Minibinder substitutions at a helical face of Ribonuclease 3

The target is Ribonuclease 3 from Bacteroidota, possibly a single domain of it: MQKTTGFTPNNIEIYELAFVHKSASVYHGKGFSVNNERLEFLGDSILDSIVADYLFEIYPNENEGFLTNLRSRIVNRQSLNELAVKIGIDNYIKAQGDKSGLSPSMMGNALEAFIGASFIDKGYKVTKKFVITKLITNYTNLKTLCKTDTNYKGQIIDWVQKNKKEIEFISVEEEAYTKSGKIFIAKLLINGKEISSGKAECKKDAEQHASEIALNIINQKKL
The binder is a minibinder of 63 residues, and its starting sequence is: SEARRRRELRREFLLRQMAAFMKNSEEFEKAYRESGDEEGRKKFKEGVEEVFDELRKKYKKLR

Structure prediction before any mutation:
């Protein structure tokens, strides 16, 4: 467990409760104050808090809508199911012999219940370190999750503001249509001069491409 | 100033985080009270206090 989580449990019994499937939960009213479902609910709250706090720190110039949307992409059911398998939660469930009780779509619930158990057993700081280091840093591709609202456009906007310049994006649809739909060309201008252009199947992606090219030009000091 | 506006947005975000967590934690505290699990209740309250201590420290840094 320590290699998977980076911590040593104080009380293994609550983690065993986290992995008990709902249909096998005979612990109701038998000395346990919480069951697997209650641990899932707690874990969801803790995970949301930790992820929101982390994203707020690493994206200080983004608005609340961006942060909330990105958090939702990290903690949605599909992402949690994939994370649970990647850290090995399915091995613990199989060791308890409940093959018929959990589908792949339920692995994320087990991960949330595990996080809830970790919070009760080890507290917030240990749980936060586990979530950030083991789930987010090792197994979540934040760059891929951000691709429609990526750092490139934000970075170039920050650069022009710091250097007291003006930036403009001019987007046009390509006049010649292809089979797969419309193509957008985004031109990026700094102080009225076109610095780069990007091409994509939507306006937003074309702007990101233009921004990436402009950053490369700036980094090579061709501006 | 733009730096003051960003600090205000961060403070508001932290307040919403604390409010949401407080709401969820009340349901758990109630469940512990009703079950009579005093050891679990104590550990849960300690964890909740740790969360709020962390969030309050961040809130004060943004004043």
């Amino acid at each position: 467990m320590q290699k998977t989580t980076g911590f040593t449990p104080n009380n293994i019994e609550i983690y065993e409760l986290a992995f008990v499937h709902k249909s096998a939960s005979v612990y109701h009213g038998k000395g346990f104050s919480v069951n697997n479902e209650r641990l899932e609910f707690l874990g969801d709250s803790i995970l949301d808090s930790i992820v929101a706090d982390y994203l707020f720190e690493i994206y200080p110039n983004e608005n609340e809508g961006f942060l909330t949307n990105l958090r939702s992409r990290i903690v949605n059911r599909q992402s949690l199911n994939e994370l649970a398998v990647k850290i090995g939660i399915d091995n613990y469930i199989k060791a308890q012999g409940d093959k018929s009780g959990l589908s792949p779509s339920m692995m994320g619930n087990a991960l949330e219940a595990f996080i809830g158990a970790s919070f009760i057993d080890k507290g917030y700081k240990v749980t936060k370190k586990f979530v950030i280091t083991k789930l987010i840093t090792n197994y979540t591709n934040l760059k891929t999750l951000c691709k429609t609202d990526t750092n490139y456009k934000g970075q170039i906007i920050d650069w022009v503001q710091k250097n007291k310049k003006e930036i403009e994006f001019i987007s046009v649809e390509e006049e010649a249509y292809t089979k797969s739909g419309k193509i957008f060309i985004a031109k990026l201008l700094i102080n009225g001069k076109e610095i780069s252009s990007g091409k994509a199947e939507c306006k937003k992606d074309a702007e990101q491409h233009a921004s990436e090219i402009a950053l490369n030009i700036i980094n090579q000091k061709k501006l | 100033s733009e730096a003051r506006r960003r600090r205000e947005l961060r403070r508001e975000f932290l307040l919403r985080q604390m409010a949401a967590f407080m709401k969820n934690s009340e349901e758990f505290e109630k469940a512990y009270r009703e079950s009579g699990d005093e050891e679990g209740r104590k550990k849960f309250k300690e964890g909740v206090e740790e969360v709020f201590d962390e969030l309050r420290k961040k809130y004060k840094k943004l004043r």

Ribonuclease 3 enzymes cut double-stranded RNA. The site considered here is mostly helical. Its greasy part includes Phe41, Leu42, Ile46, Phe56, Leu67, Phe119, Ile120 and Tyr124 of the target. Acidic residues (Asp53, Glu57, Glu62, Glu64) and basic ones (Arg38, Arg71, Lys125, Lys128) lie among and around these, and a loop at Tyr59 to Glu62 borders Phe56. The binder brings two helices to this surface: a long first helix, then a short loop around Asp37, then a second helix. All structures and all effects on binding described below are estimates from a computational model, not laboratory measurements, and whether any of these designs binds in reality is unknown. For the starting design, the model does not settle on a placement against the target, so its contacts cannot be described.

The first mutant carries Glu54 to Trp, in the second helix of the binder. It exchanges a small acidic side chain for a large aromatic one, and what Glu54 touches at this stage is unknown. The substitution is predicted to weaken binding, and the starting design remains the running best. Trp54 has no dependable placement either, so the contacts offer no explanation.

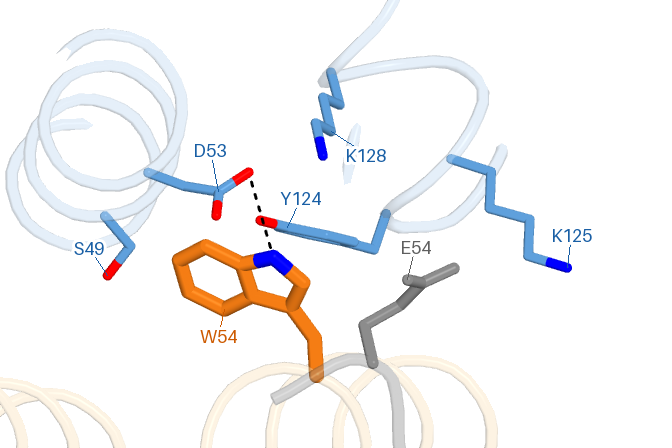
Close-up of Glu54 to Trp, with the old side chain in gray, the new one in orange and target residues Ser49, Asp53, Tyr124, Lys125 and Lys128 in blue. Here and below, any dashes link polar atoms that lie close in one sampled model; the text goes by what most predictions agree on, which may be fewer bonds.

The next mutant combines two substitutions in the first helix, Phe28 to Val and Tyr32 to Phe. One shortens a greasy side chain, and the other removes only a hydroxyl group. Neither old residue has a reliable set of contacts. Together the changes are computed to be favorable, and this mutant becomes the running best. Val28 now sits against Phe41 and Leu42 of the target, while Phe32 meets Ser33, Val34 and Ile120. Greasy side chains plausibly suit these mostly greasy neighbors, though the pair was tried together and neither change can be credited alone.

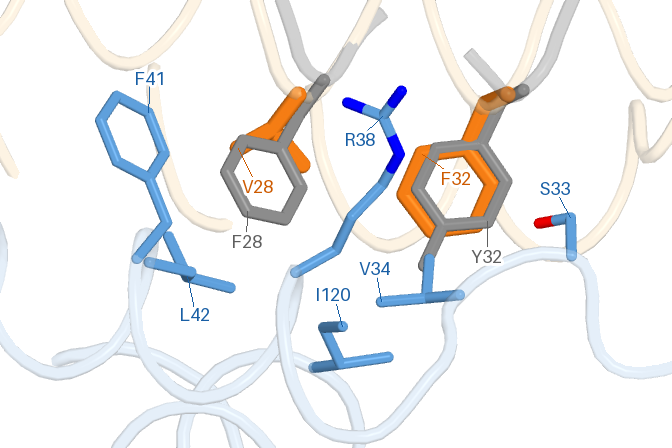
Close-up of Phe28 to Val and Tyr32 to Phe, with target residues Ser33, Val34, Arg38, Phe41, Leu42 and Ile120.

Leu62 to Met lies in the loop at the end of the binder. Leu62 rests against Phe56 of the target, and Met is a similarly greasy but more flexible replacement. Predicted affinity stays essentially level, and the running best is kept. Met62 touches the same Phe56, which probably explains why so little changes.

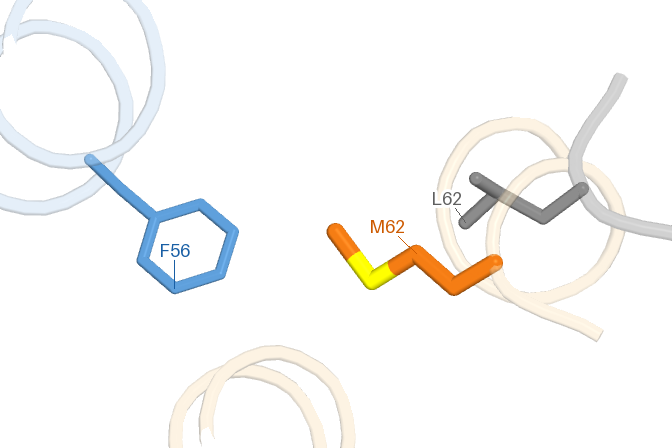
Close-up of Leu62 to Met, with target residue Phe56.

Lys58 to Ile removes a positive charge from the second helix. In the running best, Lys58 forms salt bridges with Asp53 and Glu57 of the target, although it also lies near the like-charged Lys128. The substitution is predicted to weaken binding, so it is not carried forward. The model no longer places Ile58 with confidence. A likely reason is that Ile cannot pair with the two acids, a loss that outweighs any relief from Lys128.

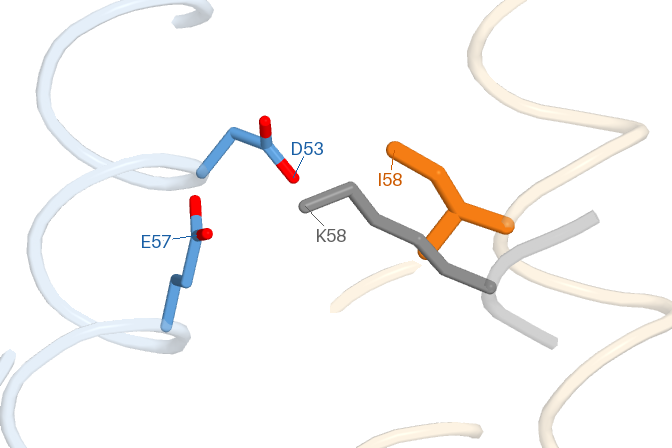
Close-up of Lys58 to Ile, with target residues Asp53 and Glu57.

Asn24 to Gln lengthens a polar side chain in the first helix by one carbon. Asn24 lies against Phe41 and Ser45 of the target and forms a hydrogen bond with Ser45. No real change in binding is predicted, and the running best stands. Gln24 keeps all of these contacts, presumably because it carries the same amide group.

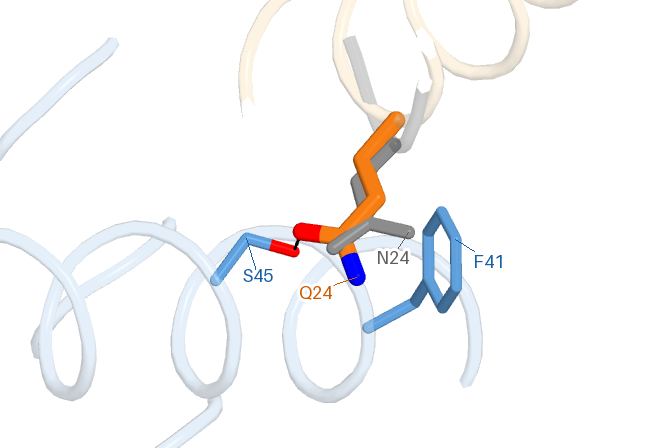
Close-up of Asn24 to Gln, with target residues Phe41 and Ser45.

Three substitutions come together in the following mutant: Asn24 to Ser and Phe32 to Leu in the first helix, and Lys58 to Asn in the second. The old residues respectively hold Ser45 by a hydrogen bond, cover Ser33, Val34 and Ile120, and pair with Asp53 and Glu57. Predicted affinity falls, and the running best is unchanged. None of the three new side chains has a trustworthy placement. Loss of the charge at position 58 may contribute, as it may have with Ile, but this mutant does not separate the three effects.

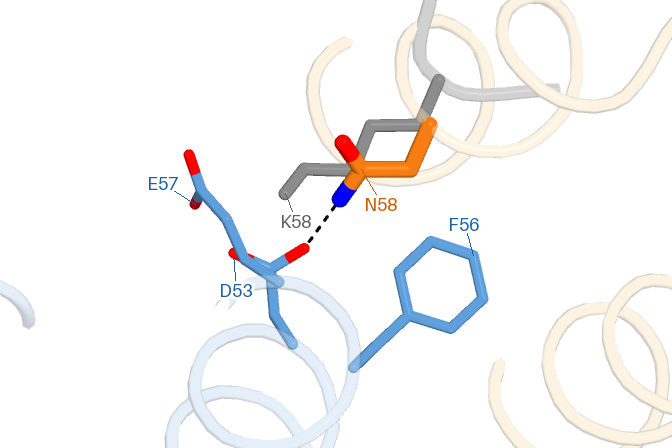
Close-up of Lys58 to Asn, with target residues Asp53, Phe56 and Glu57.

Glu54 to Asn returns to the second helix, now with contacts that can be described. Glu54 touches Tyr124 and forms a salt bridge with Lys128 of the target, but it also sits close to Asp53, another acid. Asn is slightly smaller and uncharged. The substitution is predicted to strengthen binding by a large margin, and it is carried forward as the running best. Asn54 keeps its contact with Tyr124 and gains a hydrogen bond to Asp53. The likely reason is that a repulsion between two acids gives way to an attraction, which more than repays the lost salt bridge. Elsewhere, Leu14 and Lys58 now touch Phe56, and Gln17 forms a hydrogen bond with Arg71, while Leu62 leaves Phe56.

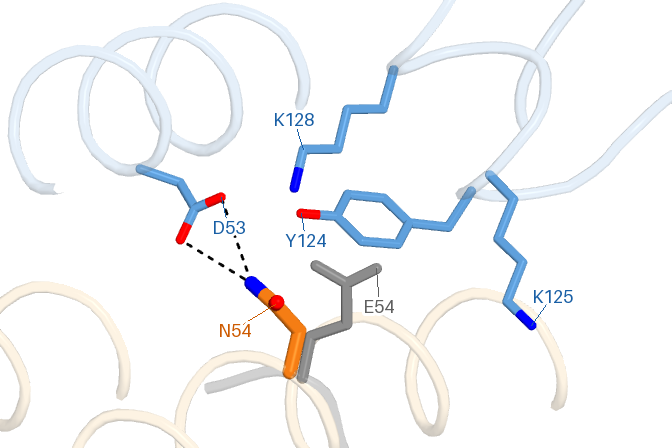
Close-up of Glu54 to Asn, with target residues Asp53, Tyr124, Lys125 and Lys128.

Leu14 to Phe enlarges a greasy side chain in the first helix, where Leu14 lies against Phe56 of the target. This is computed to be strongly unfavorable, and the running best stays in place. The model loses its confident placement of the residue. Phe is as greasy as Leu but bulkier, so a lack of room beside Phe56 is a reasonable inference.

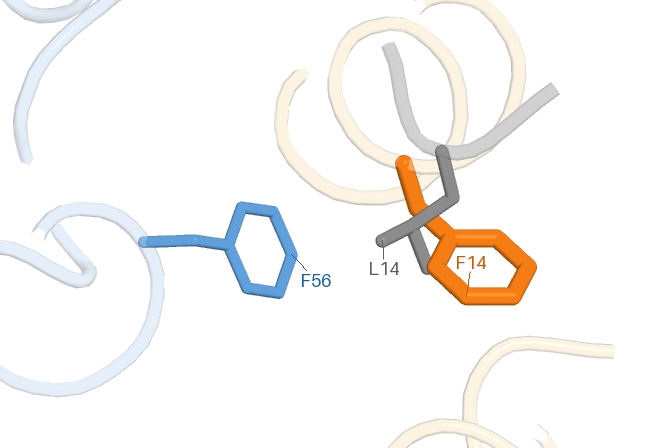
Close-up of Leu14 to Phe, with target residue Phe56.

The next mutant has three substitutions in the first helix: Arg10 to Glu, Glu27 to Asn and Phe32 to Tyr. Arg10 forms hydrogen bonds to the backbone of Phe56 and Pro60 of the target and lies against both residues; Glu27 touches Phe41; Phe32 covers Ser33, Val34 and Ile120. Binding is predicted to weaken greatly, and nothing is carried forward. None of the new side chains is placed reliably. Reversing the charge at position 10, near Glu57 and Glu62, is a plausible part of the cause, but the three changes cannot be told apart.

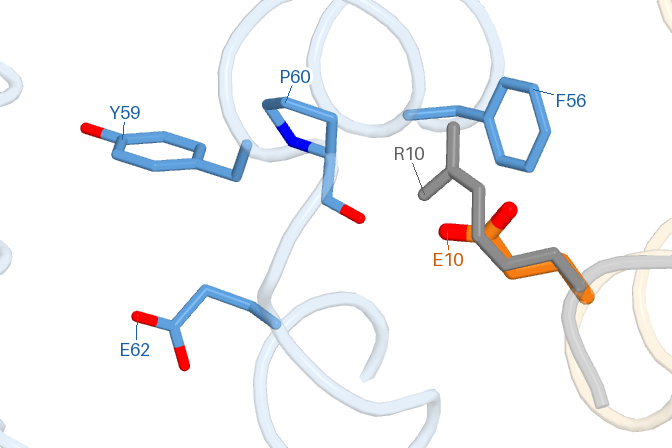
Close-up of Arg10 to Glu, with the mutant laid onto the earlier design's pose and target residues Phe56, Tyr59, Pro60 and Glu62.

Leu14 to Arg puts a long, charged side chain where Leu14 meets Phe56. Predicted affinity falls steeply, and the running best is retained. Arg14 has no settled position against the target. Its size and charge both seem ill suited to a place filled by a compact greasy residue.

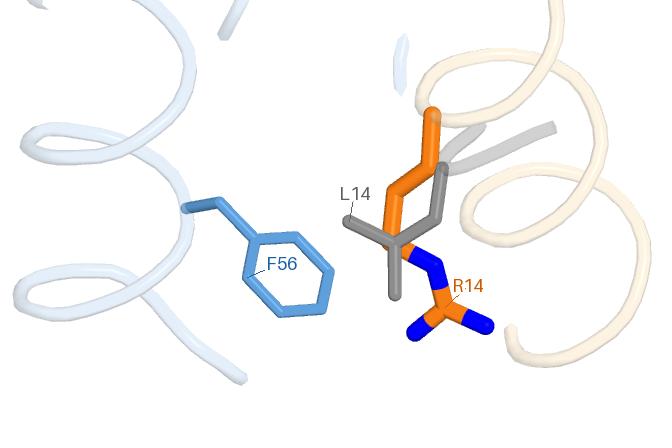
Close-up of Leu14 to Arg, with target residue Phe56.

Asp37 to Asn, in the loop between the helices, is combined with Phe44 to Glu, in the second helix. Asp37 forms a hydrogen bond with Ser33 of the target, and Phe44 lies against Leu42 and Phe119. The pair is computed to be unfavorable, and the running best does not change. Asn37 keeps no lasting contact with the target, while Glu44 touches Ile120 instead of Leu42 and Phe119. Several contacts shift nearby, including the loss of Phe32 from Val34. An acid is probably a poor substitute for an aromatic ring against greasy neighbors, although the share of each substitution remains unknown.

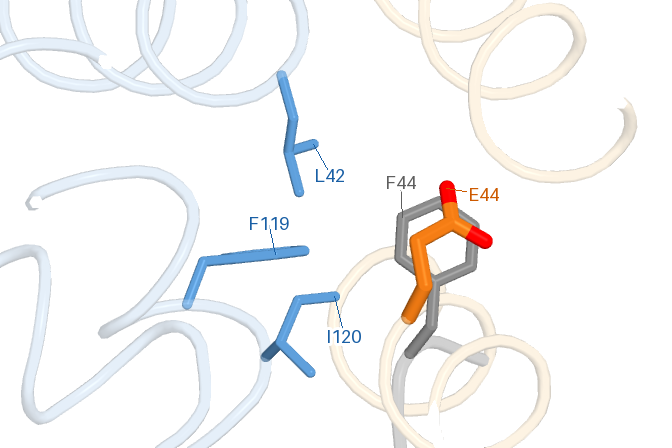
Close-up of Phe44 to Glu, with target residues Leu42, Phe119 and Ile120.

Ser35 to Gln lengthens a polar side chain near the end of the first helix, where Ser35 touches Ser33 of the target. The model sees almost no difference in binding, and the running best is kept. Gln35 still touches Ser33, and the position appears to tolerate the added length.

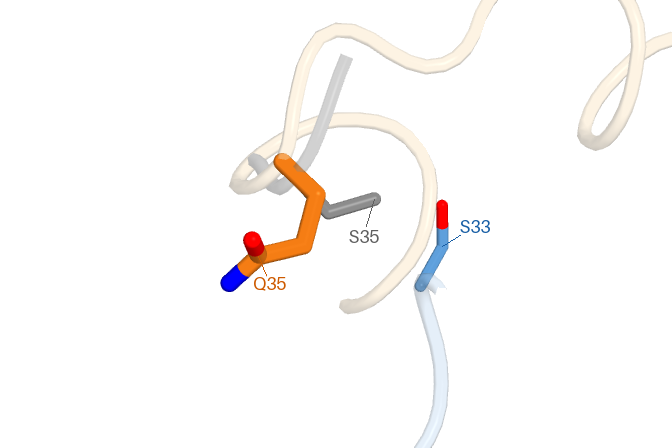
Close-up of Ser35 to Gln, with target residue Ser33.

Another triple mutant joins Phe32 to Ser in the first helix, Asp37 to Glu in the loop and Val51 to Ala in the second helix. Phe32 covers Ser33, Val34 and Ile120 of the target, Asp37 holds Ser33 by a hydrogen bond, and Val51 lies against Phe119 and Tyr124. The combination is predicted to weaken binding severely, and the running best survives. No new side chain is placed with confidence. Two of the changes remove greasy surface, which may well matter, but no single one can be blamed.

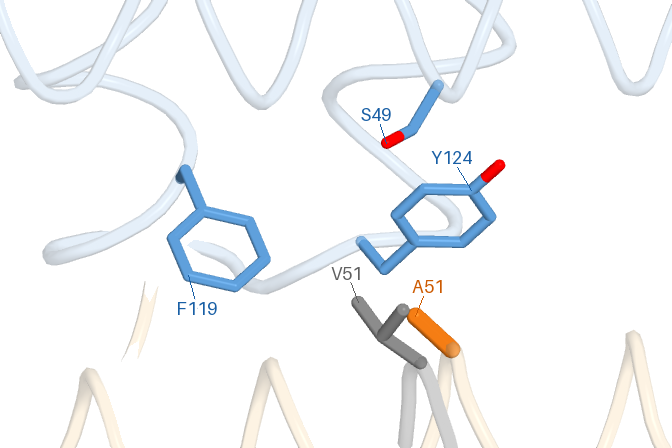
Close-up of Val51 to Ala, with target residues Ser49, Phe119 and Tyr124.

Leu9 to Glu, Val28 to Met and Ser35 to Ala all fall in the first helix. Leu9 has no steady contact with the target, Val28 lies against Phe41 and Leu42, and Ser35 touches Ser33. Predicted affinity rises, and the triple mutant becomes the running best. Glu9 still makes no steady contact, and Ala35 still touches Ser33. Met28 keeps both earlier neighbors and adds Arg38, so its greater length may help, though the three contributions are not separated.

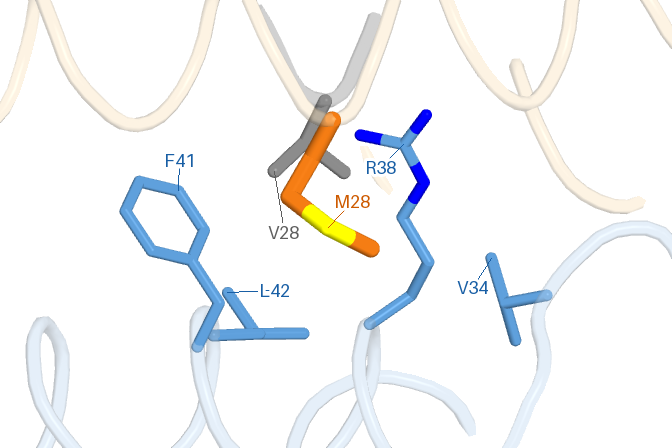
Close-up of Val28 to Met, with target residues Val34, Arg38, Phe41 and Leu42.

Asn54 to Trp places the large aromatic side chain at position 54 again, this time in the running best. Here Asn54 forms hydrogen bonds with Asp53 and Tyr124 of the target and also lies against Tyr124. The substitution is computed to be highly unfavorable and is dropped. Trp54 still touches Tyr124 but has neither hydrogen bond, and this loss is the likeliest reason. New hydrogen bonds from Arg10 to the backbone of Tyr59 and Glu62 evidently do not make up for it in the prediction.

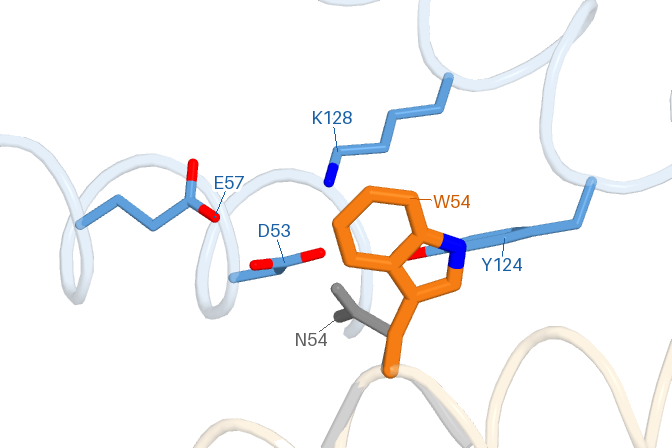
Close-up of Asn54 to Trp, with the old binder laid onto the new pose and target residues Asp53, Glu57, Tyr124 and Lys128.

Arg16 to Lys and Met28 to Ile are both conservative substitutions in the first helix. Arg16 forms a salt bridge with Glu64 of the target, and Met28 touches Arg38, Phe41 and Leu42. Predicted affinity is practically unchanged, and the running best remains. Lys16 keeps the salt bridge and Ile28 keeps all three neighbors, so preserved charge and greasiness probably account for the result.

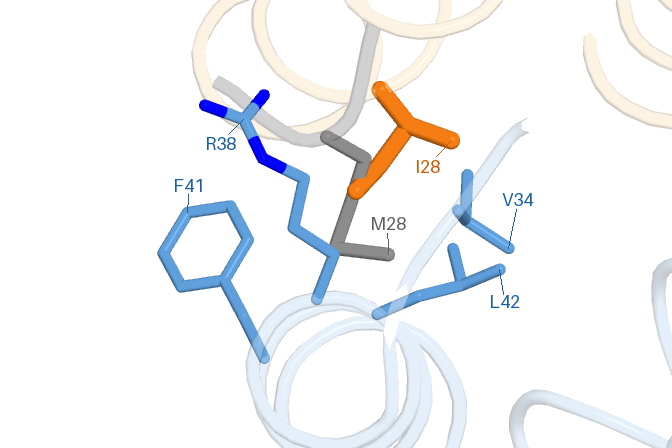
Close-up of Met28 to Ile, with target residues Val34, Arg38, Phe41 and Leu42.

Asn24 to Asp changes an amide to an acid of nearly the same size. Asn24 lies against Phe41 and Ser45 of the target and forms a hydrogen bond with Ser45. This substitution is predicted to strengthen binding, and it is carried forward. Asp24 has the same listed contacts, so these alone do not explain the gain; its negative charge may make the hydrogen bond to Ser45 stronger.

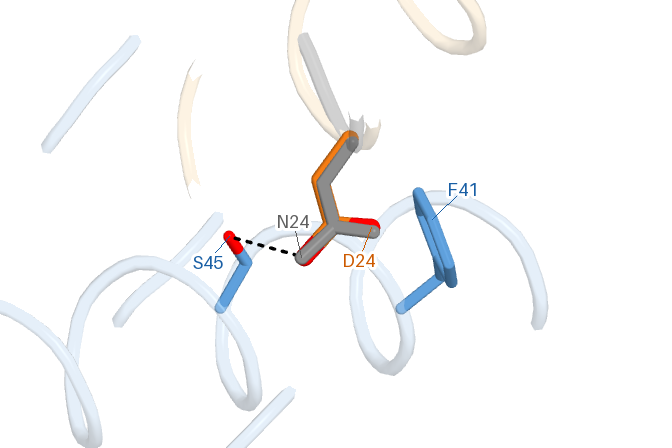
Close-up of Asn24 to Asp, with target residues Phe41 and Ser45.

This last mutant is the overall best, and its predicted affinity is far above that of the starting design. It differs from the start by Leu9 to Glu, Asn24 to Asp, Phe28 to Met, Tyr32 to Phe, Ser35 to Ala and Glu54 to Asn. Its sequence is: SEARRRREERREFLLRQMAAFMKDSEEMEKAFREAGDEEGRKKFKEGVEEVFDNLRKKYKKLR

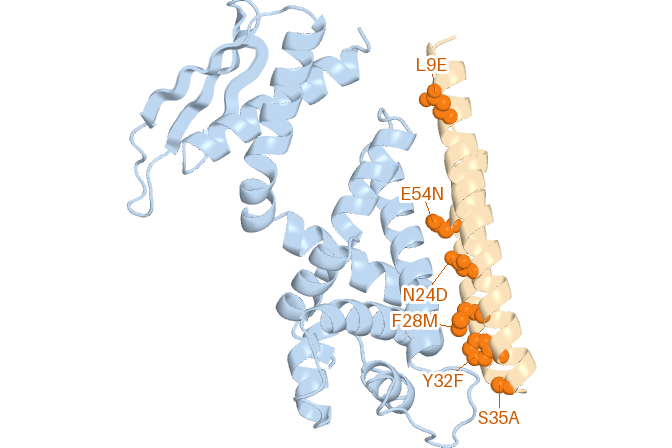
The whole final complex, with the target in pale blue, the binder in pale orange and the side chains that differ from the start as orange spheres.

Taken together, the predictions favor a binder that matches the greasy and the charged parts of this target separately. Around Phe56, they favor a compact greasy residue at position 14, since both Phe and Arg there are strongly unfavorable. Phe13 also touches Phe56, along with Glu64 and Leu67, but it is never varied. Arg10 reaches the backbone of Phe56 and Pro60, and a basic residue seems suitable there, although Glu was tried only alongside other changes. At position 16, either Arg or Lys can pair with Glu64.

Along Phe41 and Leu42, position 28 accepts medium-sized greasy side chains such as Met and Ile, while position 24 favors a short acid that can bond to Ser45. Asn and Gln at position 24 are nearly equivalent to each other. Phe at position 32 fits beside Val34 and Ile120, and every mutant that replaces it scores worse, but always in company with other substitutions. The same doubt applies to Phe44, Val51 and Asp37, whose contacts suggest that two greasy residues and a short acid belong there.

The second helix gives the clearest lesson about charge. Position 54 favors a small, neutral, polar side chain that can bond to Asp53, and the predictions speak against both an acid and a bulky Trp. Position 58 favors Lys, which pairs with Asp53 and Glu57. Positions 35 and 62 appear more forgiving. What to avoid, by these predictions, is an acid facing Asp53, the loss of the positive charge at position 58, and bulk or charge in the tight greasy space beside Phe56.